A binder for this site on the HD domain-containing protein faced a mixed surface, with acidic, basic and nonpolar side chains lying close together. Covering such a surface strips water from charged and uncharged groups alike, and the new interactions must repay the cost. All structures and outcomes described here were computed, so each verdict reflects a predicted interface and no measured affinity.

The target sequence was: MTNLVSQILSKMIAYFDGDVKRINHAMKVHGFAKSIGELEGILEEKLKILEVAAVLHDIGIKESERKYSSSAAKYQELEGPPVARDILQGFNLSKDFVDRVSYLIGNHHTHSKIDDTDFQILVEADFIVNIFEDSLGKEQARLIKDKYFKTNSGISFIESMYINN

The starting minibinder, with 63 residues and two helices, was: QHHHWTDDEKRALIERMLHDYRREMHERHHHHHHHHHHHHDGYHSYRIEEYIKILEDMLADLQ

Predicted structure:
Amino acid sequence: MTNLVSQILSKMIAYFDGDVKRINHAMKVHGFAKSIGELEGILEEKLKILEVAAVLHDIGIKESERKYSSSAAKYQELEGPPVARDILQGFNLSKDFVDRVSYLIGNHHTHSKIDDTDFQILVEADFIVNIFEDSLGKEQARLIKDKYFKTNSGISFIESMYINN
Amino acid sequence: QHHHWTDDEKRALIERMLHDYRREMHERHHHHHHHHHHHHDGYHSYRIEEYIKILEDMLADLQ
Repeated sequence: MTNLVSQILSKMIAYFDGDVKRINHAMKVHGFAKSIGELEGILEEKLKILEVAAVLHDIGIKESERKYSSSAAKYQELEGPPVARDILQGFNLSKDFVDRVSYLIGNHHTHSKIDDTDFQILVEADFIVNIFEDSLGKEQARLIKDKYFKTNSGISFIESMYINN
Repeated sequence: QHHHWTDDEKRALIERMLHDYRREMHERHHHHHHHHHHHHDGYHSYRIEEYIKILEDMLADLQ
């Protein structure tokens, strides 16, 4: 029996079709988001929304590059939700679930729109992965923690990984 | 040992990072404009613009 997140991961991998960097990034963000969500004790439905959003959060990059020759945040946020909705259409998910995942994807670079713990955790997980991938220094990691991190677990992770060493 | 930056120390750090990112963005923009490549190495490009915006927001918090 295959769980929902694994099936959506399979669709994401097929969609990126050889873009291993983006696939691996999504896998890492999912791992941190799931871990932070579980440690923070968010409810199972919200955790599932968070996990699916983490897997799909960069799904708009491919259309952004195709249509605009750019993967700028505004284009990713514009193109991500339609692609995510198409992928999710094949699963028996409520409208509210799909709408929430789409909202997270469509706003994940717009930090002023963080409105609940699922969105907050997605942003923290994405920063944790990006600090390494973009080779950010300890000083910049501390600035990011101070401004954008709110969960106890996310703070513990970024401190252990990048700040207290 | 934890370090707590003063606002002046934060401002100086942020301004140095902004200078470095803005220089890198101009070099990438100048290079891209002259070469007209079809493929994108833009994974880092969009994140540079995003980091500039993030640092600008941090600097505004100190105003």

Each mutant was made from, and compared with, the best design so far, called the parent sequence.

The first mutant combined W5R and M17A. The binder's loop residue Trp5 had rested against target Glu139, Arg142 and Leu143, and Met17, in its first helix, against target Glu139, Gln140 and Leu143. The pair produced much weaker predicted binding. Arg5 formed a salt bridge with Glu139 but approached the positive Arg142, while Ala17 scarcely reached Gln140. Repulsion, lost packing or both may have been responsible.

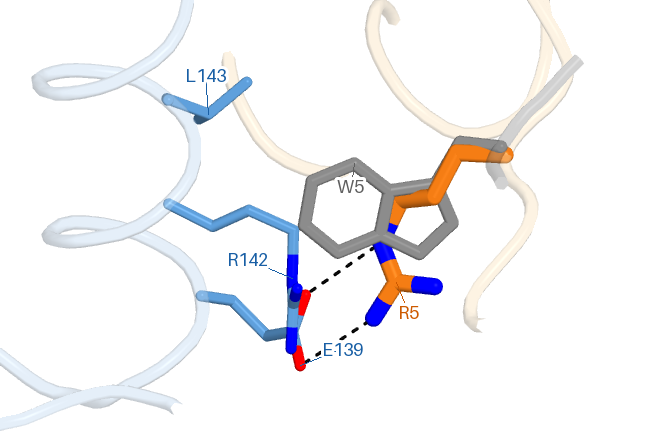
W5R beside target Glu139, Arg142 and Leu143, with the old side chain gray, the new one orange and target residues blue. The close-ups each come from a single predicted structure, whose polar contacts are dashed; the discussion ignores those that don't recur across predictions.

W5D and M17L altered the same two residues, both of which had covered target Glu139 and Leu143. For this binder, the replacements were predicted to be roughly neutral. Asp5 made no lasting contact, Leu17 lay against target Gln140, and binder His40 gained a hydrogen bond to target Lys21. The tryptophan thus seemed dispensable in this combination.

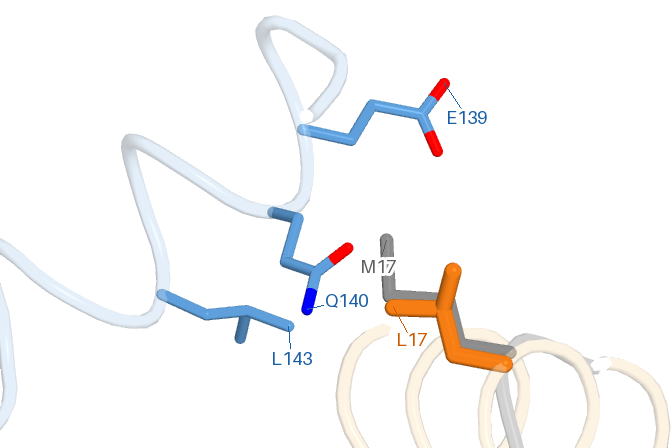
M17L beside target Glu139, Gln140 and Leu143.

M17L was next paired with G42S in the second helix. Met17 had spanned target Glu139, Gln140 and Leu143, whereas Gly42 had only grazed target Ser71. The mutant's modelled grip tightened, and it became the parent sequence. Leu17 kept the Gln140 contact, Ser42 hydrogen-bonded to the backbone of Ser71, and binder Tyr46 replaced Glu50 as the hydrogen-bond partner of target His109. The added hydroxyl may have helped, although neither replacement was tested alone.

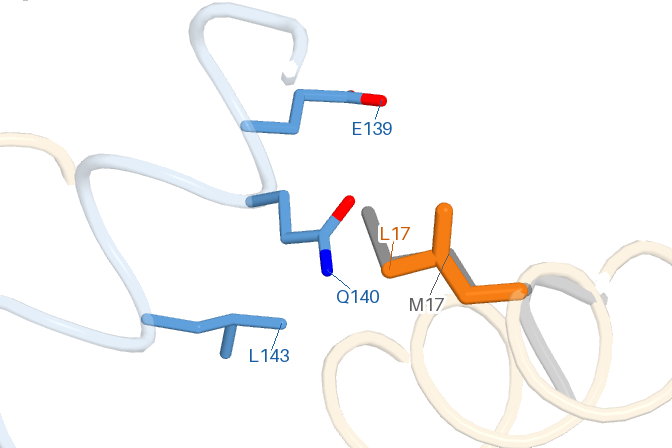
M17L among target Glu139, Gln140 and Leu143.

Q1R, L13F and Y51A followed. Gln1 had brushed target Asn164, and Leu13 had lain against target Glu139 and Leu143. Tyr51, in the second helix, had hydrogen-bonded to target Asp134 and touched Leu136. In the calculation, these replacements appeared to compromise binding severely. No reliable bound arrangement emerged, so contacts could not explain the result; removal of the tyrosine and crowding at position 13 were both plausible causes.

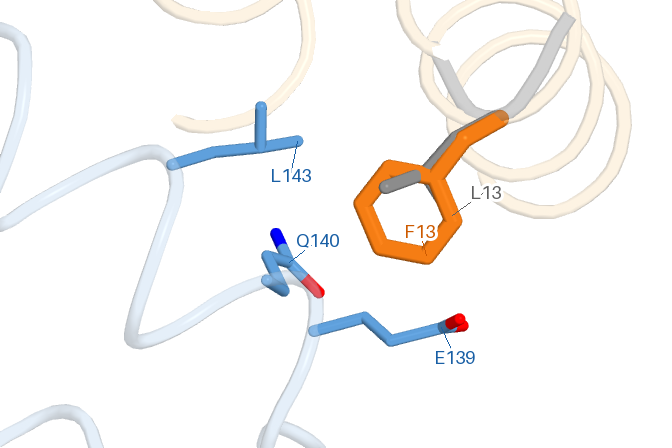
L13F, laid onto the parent's pose, with target Glu139, Gln140 and Leu143.

H3D and L13K replaced a loop histidine touching target Arg142 and the leucine against target Glu139 and Leu143. The computed result for binding was approximate parity with the parent sequence. Asp3 found no steady partner, while Lys13 gave up Leu143 but formed a salt bridge with Glu139. The charge pair may have offset the lost packing.

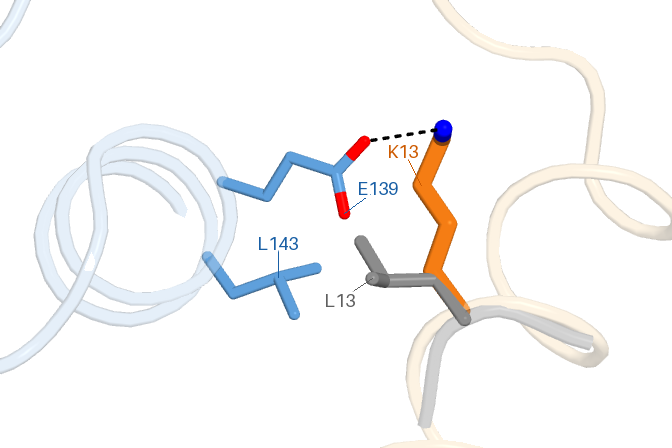
L13K beside target Glu139 and Leu143.

Y43Q, Y46D and Y51K replaced the tyrosines of the second helix. On the target, Tyr43 had contacted Arg22 and Ile61, Tyr46 had met Ser71, Gln76 and His109, and Tyr51 had covered Asp134 and Leu136. Binding was expected to decrease sharply relative to the parent sequence. The mutant could not be placed with confidence. Each tyrosine had supplied both packing and hydrogen bonding, and their combined loss probably removed too much.

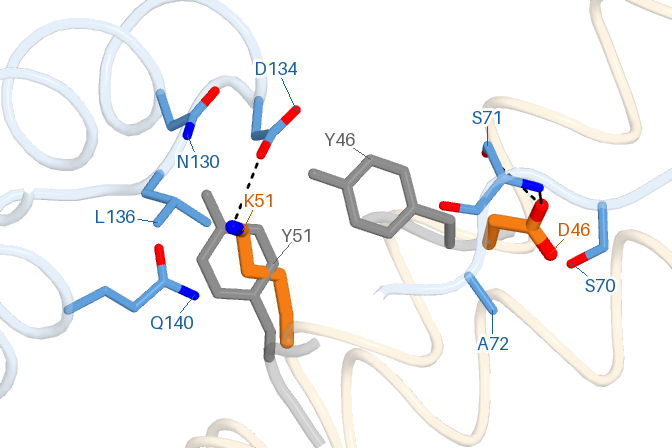
Y46D and Y51K with target Ser70, Ser71, Ala72, Asn130, Asp134, Leu136 and Gln140.

L13V shortened the leucine beside target Glu139 and Leu143, and R47V replaced an arginine that lay on target Asn130 and formed a salt bridge with Asp134. Together they produced weaker predicted binding. Val13 retained only Glu139, and Val47 touched Asp134 without balancing its charge. Valine probably lacked the reach of either original residue.

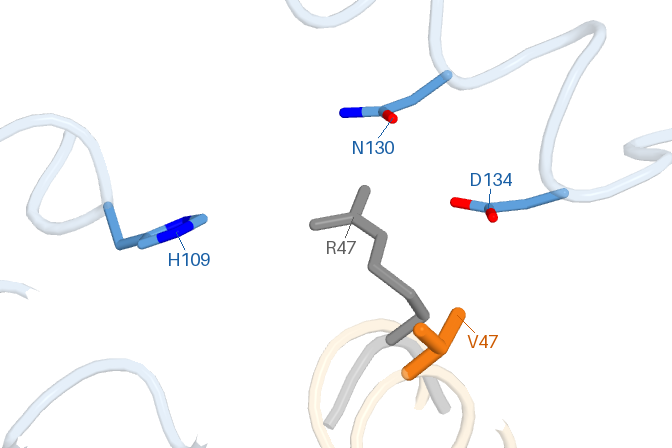
R47V near target His109, Asn130 and Asp134.

Another mutant carried L13E, Y21E and E50M. Leu13 had covered target Glu139 and Leu143, Tyr21 had hydrogen-bonded to target Gln140, and Glu50 had skimmed target Ala73 and His109. The combination was predicted to hinder binding greatly. Met50 settled against His109, but both new glutamates made only marginal contact, and binder Arg16 lost its salt bridge to Glu139. Negative charge on the first helix may have been poorly tolerated near that acidic residue.

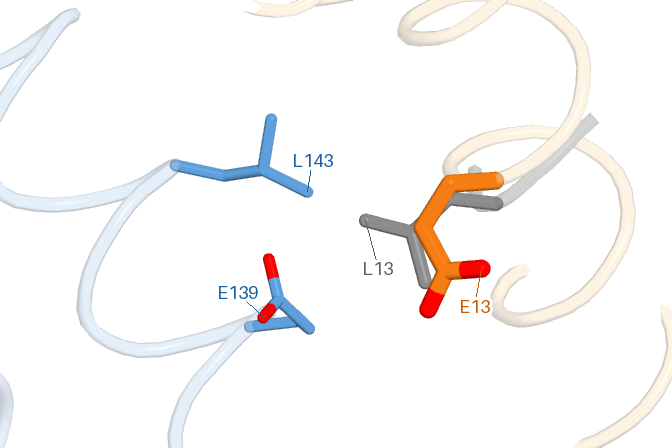
L13E beside target Glu139 and Leu143.

H2R, W5L and D61Q changed both ends of the binder. His2 had lacked a steady partner, Trp5 had covered target Glu139, Arg142 and Leu143, and Asp61 had formed a salt bridge with target Lys147. The modelled grip loosened markedly. Arg2 remained free, Leu5 hardly reached Glu139, and Gln61 offered Lys147 only a hydrogen bond. Since Trp5 had earlier been replaced without evident cost, its loss alone was an uncertain explanation.

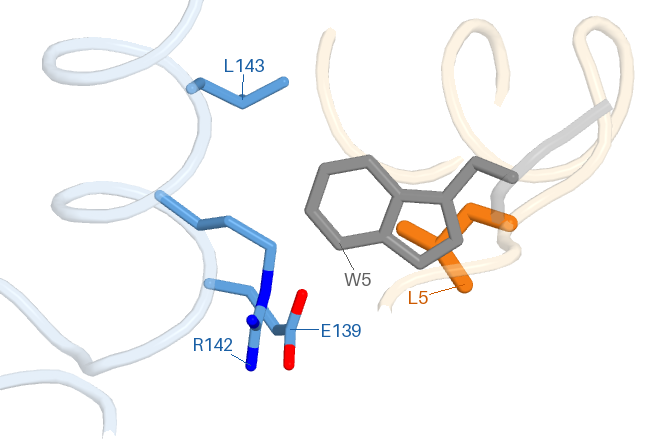
W5L beside target Glu139, Arg142 and Leu143.

H39A and D61L replaced a histidine grazing target Glu65 and the aspartate paired with target Lys147. In the model, they appeared to compromise binding. Ala39 made only glancing contacts, while Leu61 lay against Lys147. Leucine can meet the hydrocarbon portion of lysine but cannot balance its charge, so the missing salt bridge was the likelier cause.

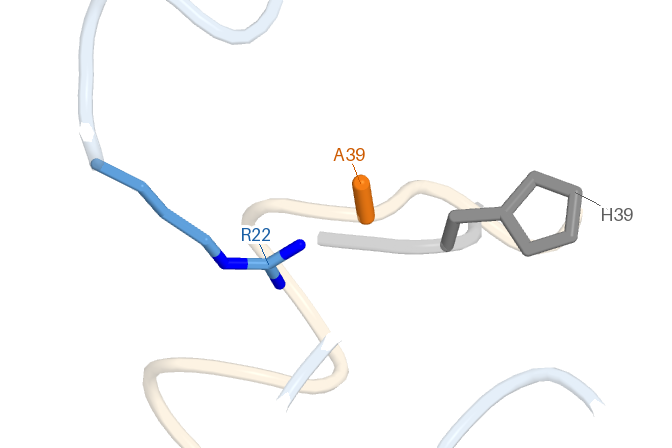
H39A near target Arg22.

R47N and L55F were then combined. Arg47 had engaged target Asn130 and Asp134, and Leu55 had lightly touched target Gln140 and Leu143. The computed result was a loss in binding relative to the parent sequence. Asn47 hydrogen-bonded to Asp134 and Phe55 packed more fully, but binder Ser42 and Tyr43 lost their hydrogen bonds to the target. The added packing apparently failed to repay these losses and that of the arginine's salt bridge.

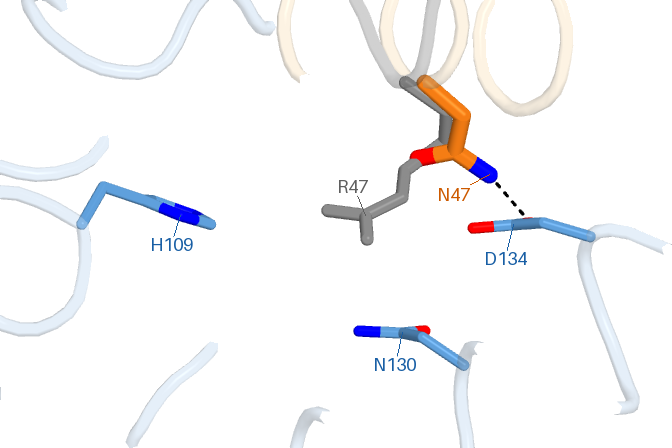
R47N near target His109, Asn130 and Asp134.

Q1N and D61W altered the glutamine brushing target Asn164 and the acidic partner of target Lys147. Binding was expected to fall below that of the parent sequence. Asn1 had no stable contact, and Trp61 leaned on Lys147. Every mutant with an uncharged residue at binder position 61 had fared poorly, suggesting that the charge mattered.

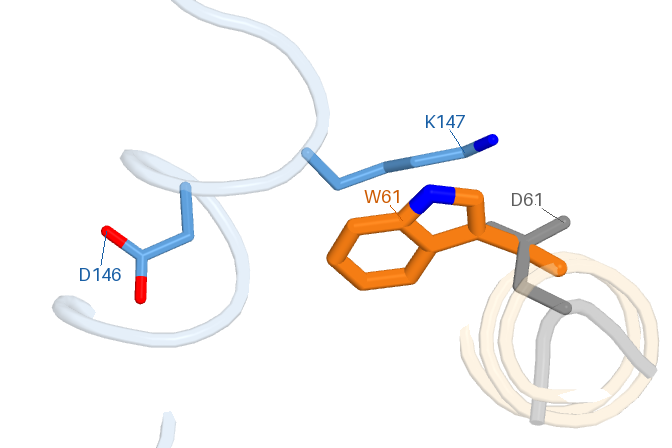
D61W beside target Asp146 and Lys147.

S42R, Y46N and I54H lay along the second helix. Ser42 had bonded to the backbone of target Ser71, Tyr46 had contacted target Ser71, Gln76 and His109, and Ile54 had sat against target Phe127 and Tyr148. The replacements produced weaker predicted binding. Arg42 merely skimmed the surface, Asn46 bonded to Ser71 but lost Gln76 and His109, and His54 added a hydrogen bond to Tyr148. The new polar contacts may have been poor substitutes for aromatic and aliphatic packing.

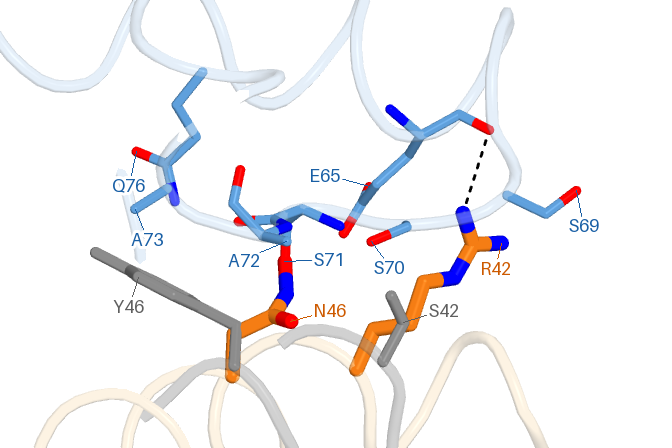
Y46N and S42R with target Glu65, Ser69 to Ala73, and Gln76.

L17M and H19Y changed the leucine against target Gln140 and a first-helix histidine with no steady contact. For this binder, the pair was computed to be about neutral. Met17 regained target Glu139 and Leu143, and Tyr19 stayed unengaged, while binder Ile14 and Arg16 lost contacts with the same patch. Gains and losses may have cancelled, and Leu17 was retained.

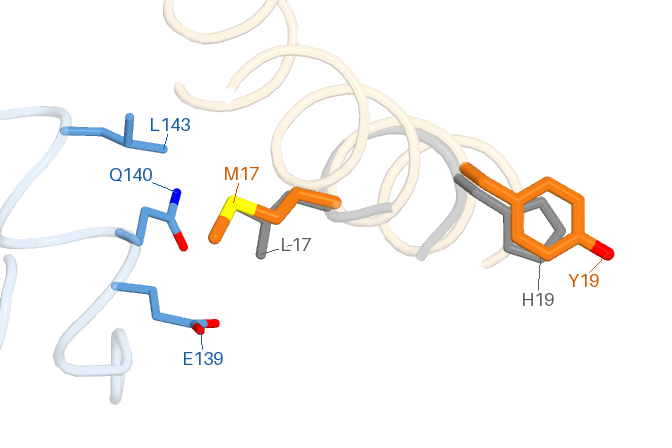
L17M and H19Y with target Glu139, Gln140 and Leu143.

H37F, H40E and E50F came next. Neither histidine had held a steady contact, and Glu50 had scarcely reached target Ala73 and His109. The modelled grip tightened, and this mutant became the parent sequence. Phe50 nestled against target His109, His111 and Phe127. Glu40 formed a salt bridge with target Arg22, despite lying near the acidic Asp19, while Phe37 remained free in the binder's loop. An aromatic ring plausibly suited its ring-bearing neighbors better than a carboxylate had, although the new salt bridge could also have contributed.

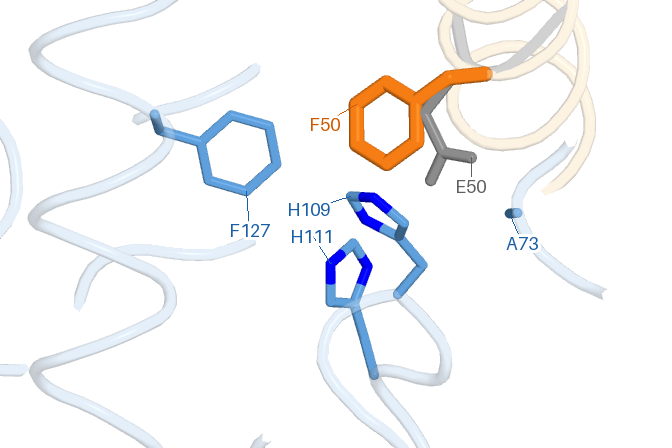
E50F among target Ala73, His109, His111 and Phe127.

Y43V, L55M and D61E were made in this new parent. Tyr43 had lain on target Arg22 and Ile61, Leu55 had grazed target Gln140 and Leu143, and binder Asp61 had paired with target Lys147. In the calculation, the replacements appeared to compromise binding. Glu61 preserved the salt bridge and Met55 remained peripheral, but Val43 made only faint contact, and binder Glu40 switched from target Arg22 to Lys21. Loss of the tyrosine ring seemed the likeliest cause.

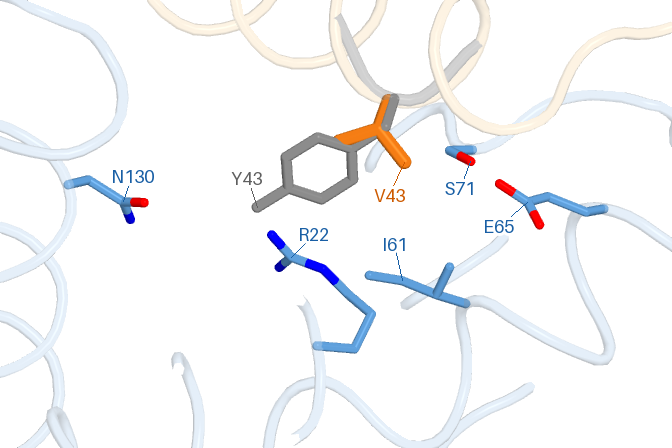
Y43V with target Arg22, Ile61, Glu65, Ser71 and Asn130.

H31R and H39G replaced an unengaged first-helix histidine and one that now hydrogen-bonded to target Asp19 and rested on Glu65. The predicted result was binding about equal to that of the parent sequence. Arg31 found no partner and Gly39 only brushed Glu65, suggesting that the contacts of His39 contributed little.

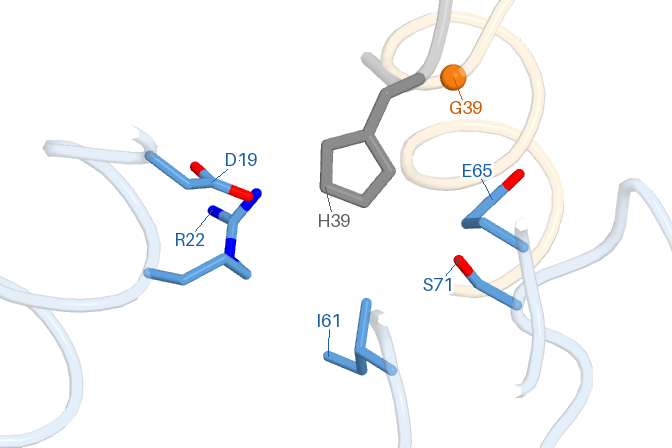
H39G near target Asp19, Arg22, Ile61, Glu65 and Ser71.

H36G and H39G removed the side chains of a free loop histidine and of the histidine contacting target Asp19 and Glu65. Binding was expected to stay roughly level with that of the parent sequence. Gly36 made no steady contact and Gly39 again grazed Glu65, supporting the inference that the hydrogen bond to Asp19 was expendable.

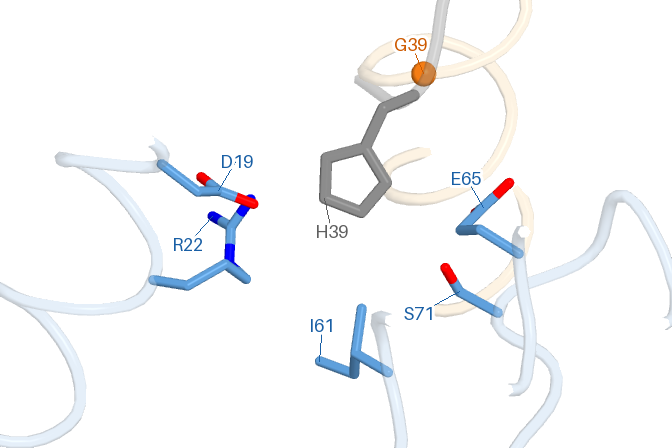
H39G with target Asp19, Arg22, Ile61, Glu65 and Ser71.

The best design overall carried M17L, H37F, H40E, G42S and E50F. Its interface was modelled with confidence, and it was predicted to bind better than the starting design.

Its sequence was: QHHHWTDDEKRALIERLLHDYRREMHERHHHHHHHHFHHEDSYHSYRIEFYIKILEDMLADLQ

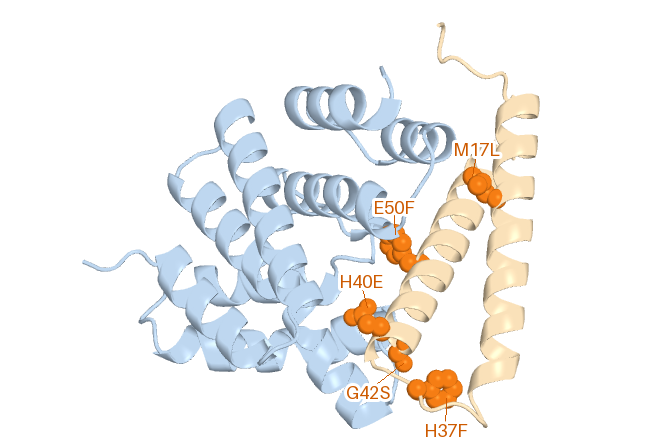
The final complex, with the target pale blue, the binder pale orange and side chains differing from the start as orange spheres.

The predictions favored an aromatic face on the binder's second helix: Tyr43 against target Arg22 and Ile61, Tyr46 reaching target Gln76 and His109, Phe50 among target His109, His111 and Phe127, and Tyr51 at target Asp134 and Leu136. Nonpolar Ile54 and Met58 extended this face toward target Ile144 and Tyr148. Complementary charges accompanied it, with binder Glu40, Arg47 and Asp61 meeting target Arg22, Asp134 and Lys147, respectively, and a small hydrogen-bonding serine occupied position 42. Binder Trp5, Leu13, Leu17 and Tyr21 covered the target's Glu139 to Leu143 patch, where lysine at 13 or methionine at 17 also appeared acceptable.

The predictions disfavored mutants that removed interface tyrosines, neutralized binder position 47 or 61, or placed arginine at 5 or glutamate at 13 beside like charges on the target. Because replacements always came in groups, each of these preferences remained an inference.